Student: The target is the cytotoxic translational repressor of a toxin-antitoxin stability system from Halobacteria: MGHNIELTETLVASLEQLEKQDAKRILNKLEDIEDFPEHFLDRLKNHPGYKLRVGDFRVLVDWDKGEQILYAIDVFERKKEYRELGKYREVWGSWRDD

The starting binder is an antibody Fv, numbered sequentially along each chain: VH: EVQLVQSGAEVKKPGESLKISCKGSGYTFRGGSIAWVRQMPGKGLEWMGMIQAVFSEIRYSPSFQGQVTISADKSITTAYLQWSSLKASDTAMYYCARGTFVLSTPLYYWGQGTLVTVSS VL: DIVMTQTPLSSPVTLGQPASISCRSSQSLLLSPGRNVLSWLQQRPGQPPRLLIYKASNRFSGVPDRFSGSGAGTDFTLKISRVEAEDVGVYYCMQFVQSPHTFGGGTKVEIK

Where do they meet?

Tutor: Every structure and binding outcome here is computed, with nothing measured. The site is largely helical, with a hydrophobic patch bordered by charges. VH Phe101 rests on target Ile5, Leu7, Leu27, Leu30 and Glu31, and VH Phe55 on target Lys20 and Ala23. VH Arg30, VL Arg35 and VL Lys55 pair with acidic side chains, and VH Glu57 with target Lys24. This design is our baseline until a variant beats it.

Student: What happens to binding with VH Val54 to Gln plus VH Phe55 to Tyr?

Tutor: It is predicted to weaken. In CDR-H2, Val54 grazes target Val12 and Glu16, beside the packed ring of Phe55. Both edits add polarity, but the variant cannot be placed reliably, and neither can be blamed alone.

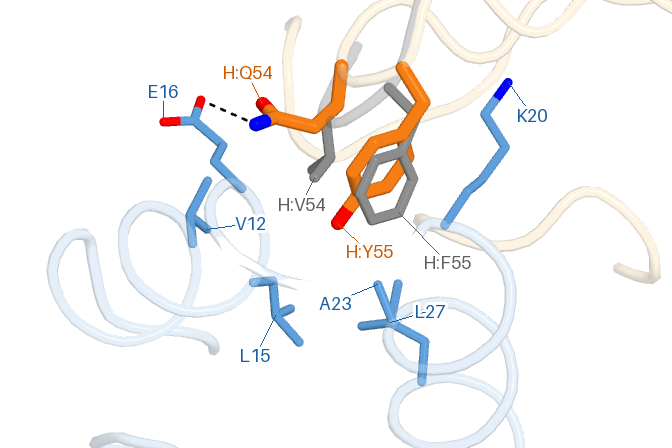
VH Phe55 to Tyr and Val54 to Gln near target Val12, Glu16, Lys20 and Ala23, with old side chains gray, new ones orange and target residues blue. In every panel, a dashed line is a polar contact in that particular model; the discussion ignores those that don't recur across predictions.

Student: How does VH Phe101 to Leu alter recognition?

Tutor: Modelled recognition is essentially unchanged. This CDR-H3 residue keeps target Leu7 and Leu27 but loses Ile5, Leu30 and Glu31, while VL Asn58 gains a hydrogen bond to target Asp35. A smaller hydrophobe apparently suffices, though the baseline keeps Phe.

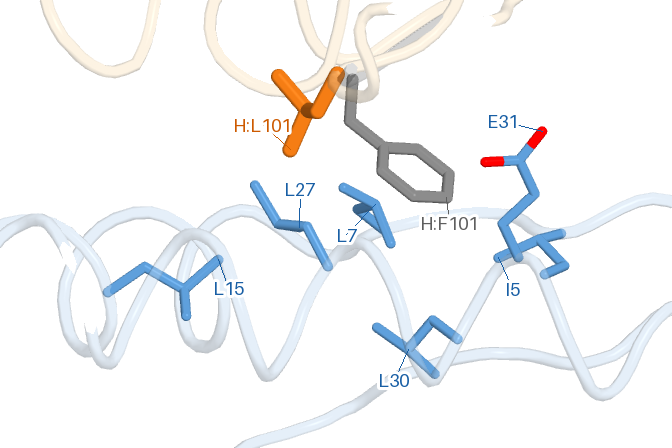
VH Phe101 to Leu among target Ile5, Leu7, Leu27 and Leu30.

Student: I'm deciding whether to order VL Arg35 to Lys. Does it bind better or worse?

Tutor: Neither, by prediction. In CDR-L1, arginine lies against target Glu31 and forms salt bridges with it and Asp32. Lysine retains only the Glu31 bridge, suggesting that positive charge may be enough. Arg stays.

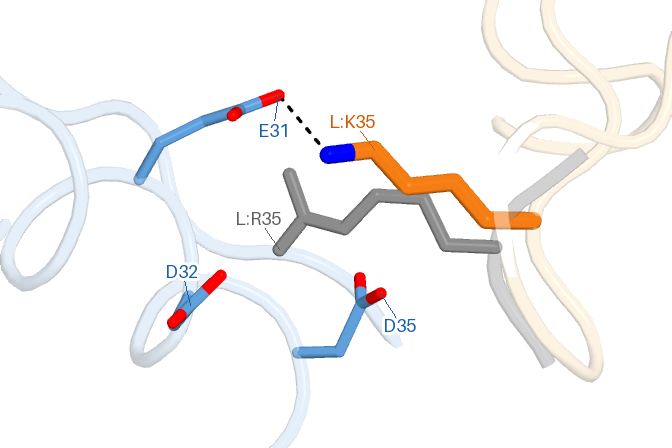
VL Arg35 to Lys beside target Glu31, Asp32 and Asp35.

Student: Does VH Arg30 to Tyr with VH Phe101 to Val bind more or less avidly?

Tutor: Less avidly, as computed. Tyrosine lacks the charge that pairs Arg30, in CDR-H1, with target Glu9 and Glu16, and valine may be too short for the hydrophobic patch. Either could matter, and no dependable structure emerges to show the new contacts.

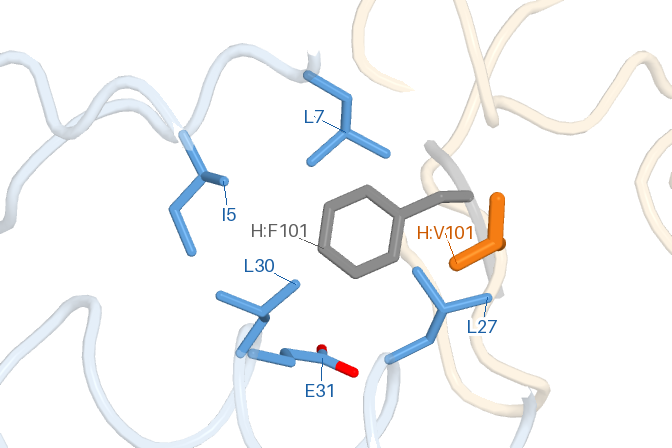
VH Phe101 to Val with target Ile5, Leu7, Leu27 and Leu30.

Student: What happens if we go with VH Ser104 to Ala?

Tutor: Predicted binding hardly moves. This CDR-H3 serine only brushes target Glu31, and alanine makes no lasting contact, so the hydroxyl seems dispensable. The baseline stands.

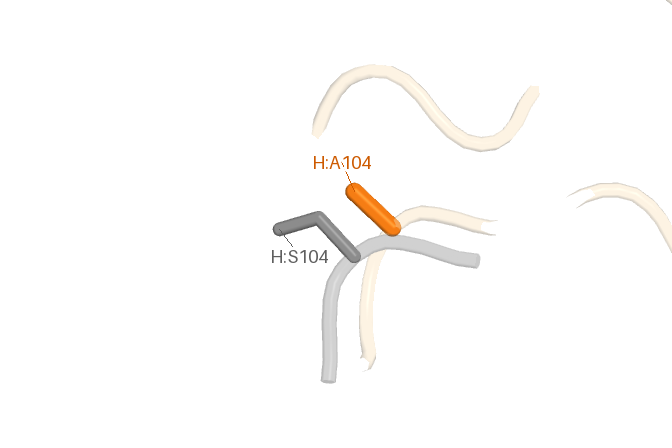
VH Ser104 to Ala, with no target residue close enough to draw.

Student: How does VH Val102 to Ser affect recognition?

Tutor: Predicted recognition improves. Valine in CDR-H3 presses against target Leu27 and Glu31. Serine gives up Leu27 but stays against Glu31 and hydrogen-bonds to it, and a hydroxyl plausibly suits that carboxylate better. Elsewhere, VH Arg98 gains a salt bridge to target Glu6, while VH Lys74 loses its bridge to target Glu16. This becomes the baseline.

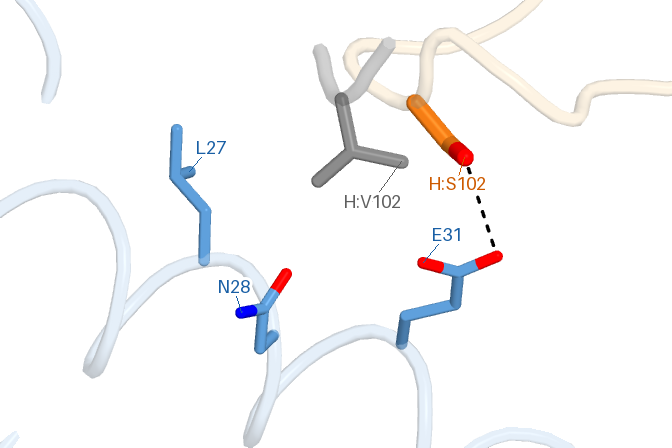
VH Val102 to Ser near target Leu27, Asn28 and Glu31.

Student: Suppose I order VH Val54 to Gln by itself. Better or worse than that baseline?

Tutor: Far worse; expected binding drops sharply. Valine lightly touches target Glu16 and Leu27, whereas glutamine leaves the binding arrangement uncertain. Perhaps a longer, polar side chain cannot fit there. Even a lightly contacting position can be restrictive.

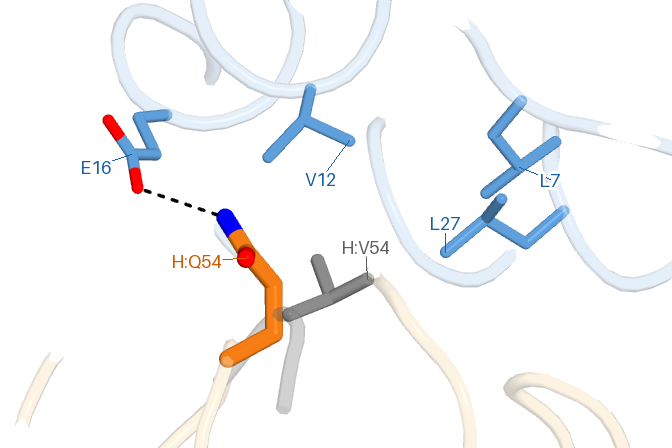
VH Val54 to Gln with target Leu7, Val12, Glu16 and Leu27.

Student: Is binding more or less avid with VH Phe101 to His and VH Ser104 to Gly?

Tutor: Much less avid in the prediction, with no trustworthy placement. Histidine brings polarity where Phe101 covers the target's hydrophobic patch, and glycine may loosen CDR-H3 near target Glu31. Their effects cannot be separated.

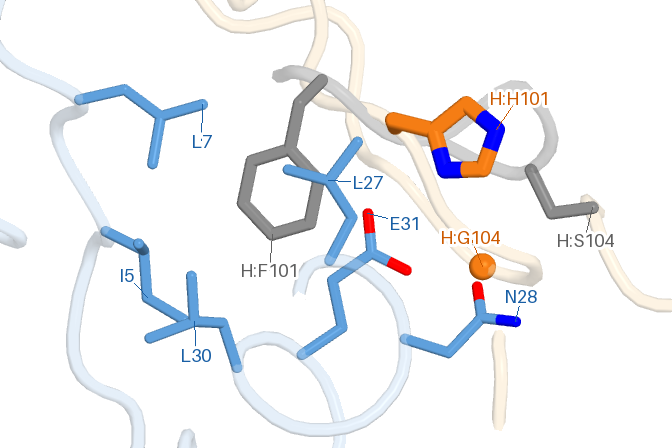
VH Phe101 to His and Ser104 to Gly near target Ile5, Leu7, Leu27 and Glu31.

Student: What do VH Glu57 to Gln and VL Asn58 to His do to binding?

Tutor: Computed binding gets weaker. Neutralising Glu57 in CDR-H2 removes its salt bridge to target Lys24, and VL Arg35 loses one to target Asp35. In CDR-L2, Asn58 only skims target Met1 and Gly2, while histidine rests on Met1 and hydrogen-bonds to the Gly2 backbone. Those gains apparently fail to offset the lost charge pairs.

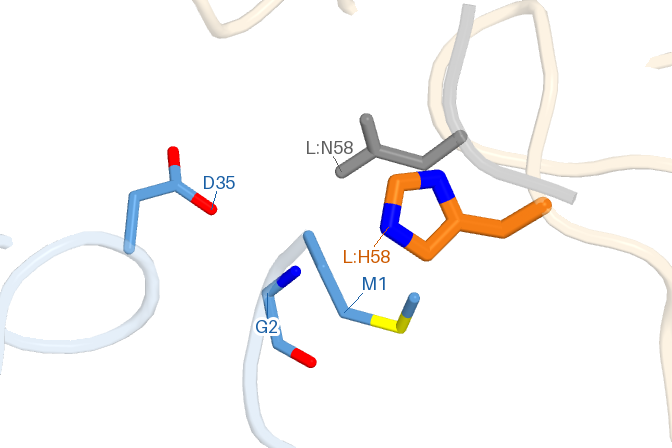
VL Asn58 to His beside target Met1, Gly2 and Asp35.

Student: How does recognition respond to VH Phe55 to Val with VH Arg98 to Ser?

Tutor: It worsens in the model. Phe55 now spans target Lys20, Ala23, Lys24 and Leu27, but valine reaches only Ala23 and Lys24. Serine forfeits the CDR-H3 bridge to target Glu6. The binder also shifts: VH Val54 meets target Leu15, VH Thr28 leaves target Leu7 and Glu9, and VL Arg35 parts from target Asp35. Either edit could be responsible.

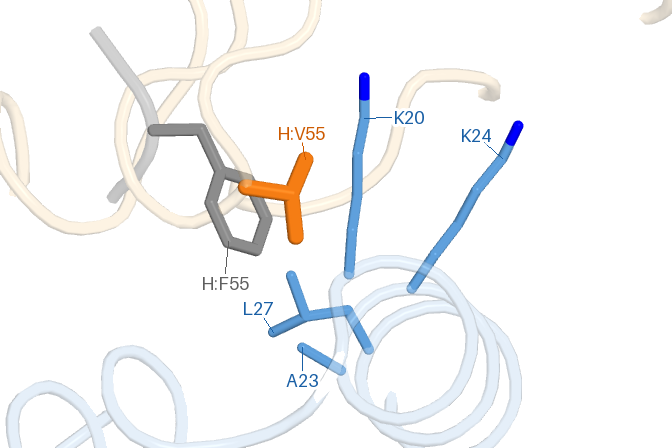
VH Phe55 to Val with target Lys20, Ala23, Lys24 and Leu27.

Student: If I order VL Phe96 to Tyr, should I expect better or worse binding?

Tutor: Better, by prediction, so it joins the baseline. Neither ring at this CDR-L3 position holds a contact with the target. VL Lys55 gains packing against target Glu34, and VL Arg35 loses its bridge to target Glu31, which doesn't clearly explain the improvement.

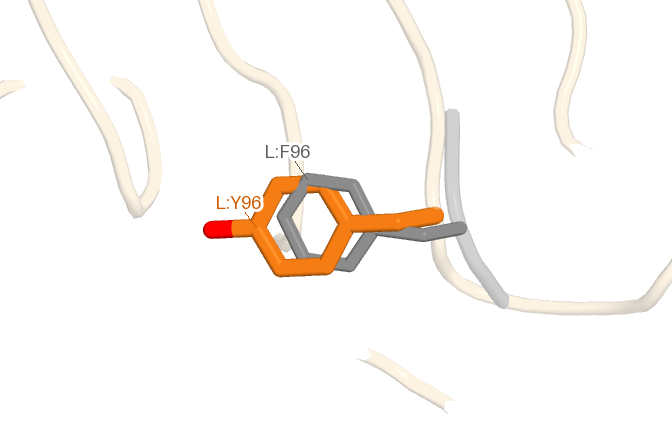
VL Phe96 to Tyr, with no target residue within drawing range.

Student: Does VH Ala53 to Leu with VL Pro33 to Lys bind less or more avidly?

Tutor: Far more avidly, as modelled, and both edits carry forward. VH position 53, in CDR-H2, has no stable target contact either way. In CDR-L1, proline has none either, while lysine just reaches target Asp32. VH Val54 also settles onto target Leu27, and VL Arg35 pairs with target Glu34. Added positive charge near an acidic surface may help, as may altered loop shapes, but neither edit earns the credit alone.

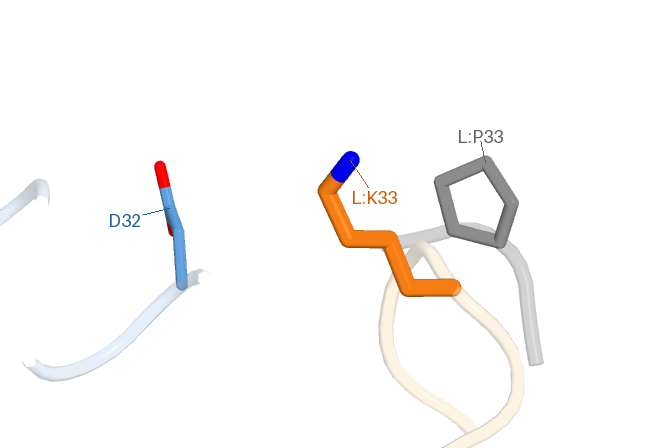
VL Pro33 to Lys near target Asp32.

Student: What happens with VH Gly26 to Asn and VH Ser102 to Leu?

Tutor: Binding is expected to weaken. VH position 26, in CDR-H1, stays clear of the target. Leucine replaces serine's hydrogen bond to target Glu31 with packing. VL Arg35 switches from target Glu34 to Glu31, and VH Phe101 picks up target Leu30. The result fits serine's earlier advantage over valine, although losing glycine could also strain CDR-H1.

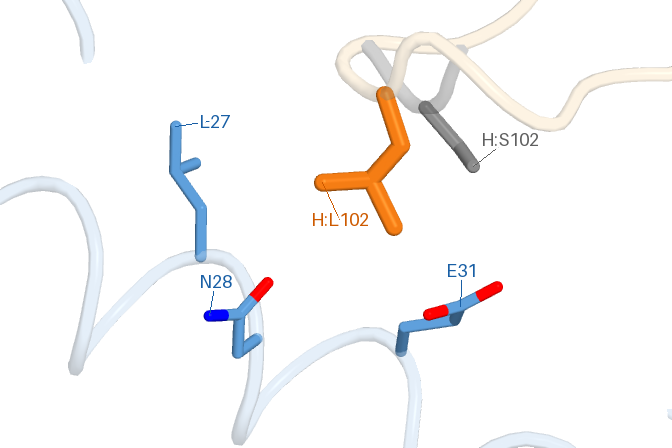
VH Ser102 to Leu beside target Leu27, Asn28 and Glu31.

Student: How does VH Tyr108 to Leu alter recognition?

Tutor: Predicted recognition stays about level. This CDR-H3 tyrosine has only a glancing contact with target Asn4, and leucine has no persistent one, so there seems little to lose. The baseline keeps Tyr.

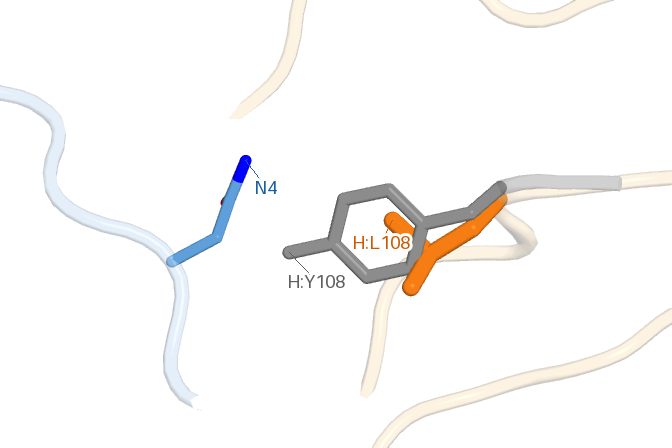
VH Tyr108 to Leu near target Asn4.

Student: I'm weighing an order for VH Phe55 to Glu. Better or worse?

Tutor: Worse; computed binding drops. Glutamate forms a salt bridge with target Lys24 and still touches Leu27, and VH Phe101 gains target Leu30. However, the ring's packing across target Lys20, Ala23 and Lys24 disappears. Lysines have long hydrocarbon stems, and covering them may be worth more here than pairing with a charged tip.

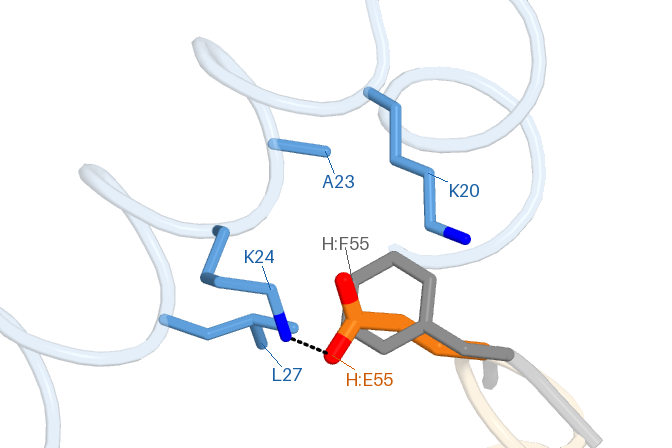
VH Phe55 to Glu with target Lys20, Ala23, Lys24 and Leu27.

Student: Which design ranks best overall?

Tutor: The one combining VH Ala53 to Leu, VH Val102 to Ser, VL Pro33 to Lys and VL Phe96 to Tyr. It is predicted to bind far better than the start, with a confidently modelled interface. Its sequence is: VH: EVQLVQSGAEVKKPGESLKISCKGSGYTFRGGSIAWVRQMPGKGLEWMGMIQLVFSEIRYSPSFQGQVTISADKSITTAYLQWSSLKASDTAMYYCARGTFSLSTPLYYWGQGTLVTVSS VL: DIVMTQTPLSSPVTLGQPASISCRSSQSLLLSKGRNVLSWLQQRPGQPPRLLIYKASNRFSGVPDRFSGSGAGTDFTLKISRVEAEDVGVYYCMQYVQSPHTFGGGTKVEIK

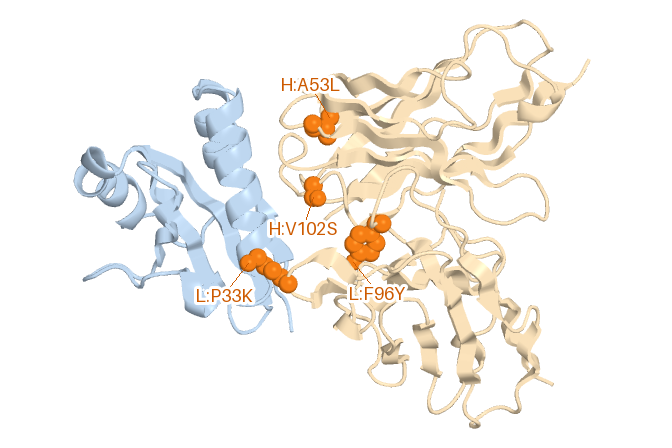
The whole final complex, with the target pale blue, the binder pale orange and side chains that differ from the start as orange spheres.

Student: What does this target want from a binder?

Tutor: The predictions favor a hydrophobic centre: Phe or Leu at VH 101 over target Leu7 and Leu27, Phe at VH 55 along the helix bearing target Lys20 and Lys24, and a compact Val at VH 54. Alongside, they favor a small hydrogen-bond donor at VH 102 for target Glu31.

Around that centre they favor complementary charges. VH Arg30 meets target Glu9 and Glu16, VH Arg98 meets target Glu6, VH Glu57 meets target Lys20 and Lys24, and VL Arg35 and Lys55 meet target Glu34 and Asp35. VH Thr28 and VL Tyr54 add hydrogen bonds. VL Tyr96 and the pair of VH Leu53 and VL Lys33 are favored despite little direct contact.

The predictions argue against Gln at VH 54 and Glu at VH 55. Less certainly, since the evidence comes from combined edits, they also discourage Val or His at VH 101, Leu at VH 102, and removing the charges at VH 30, 57 and 98.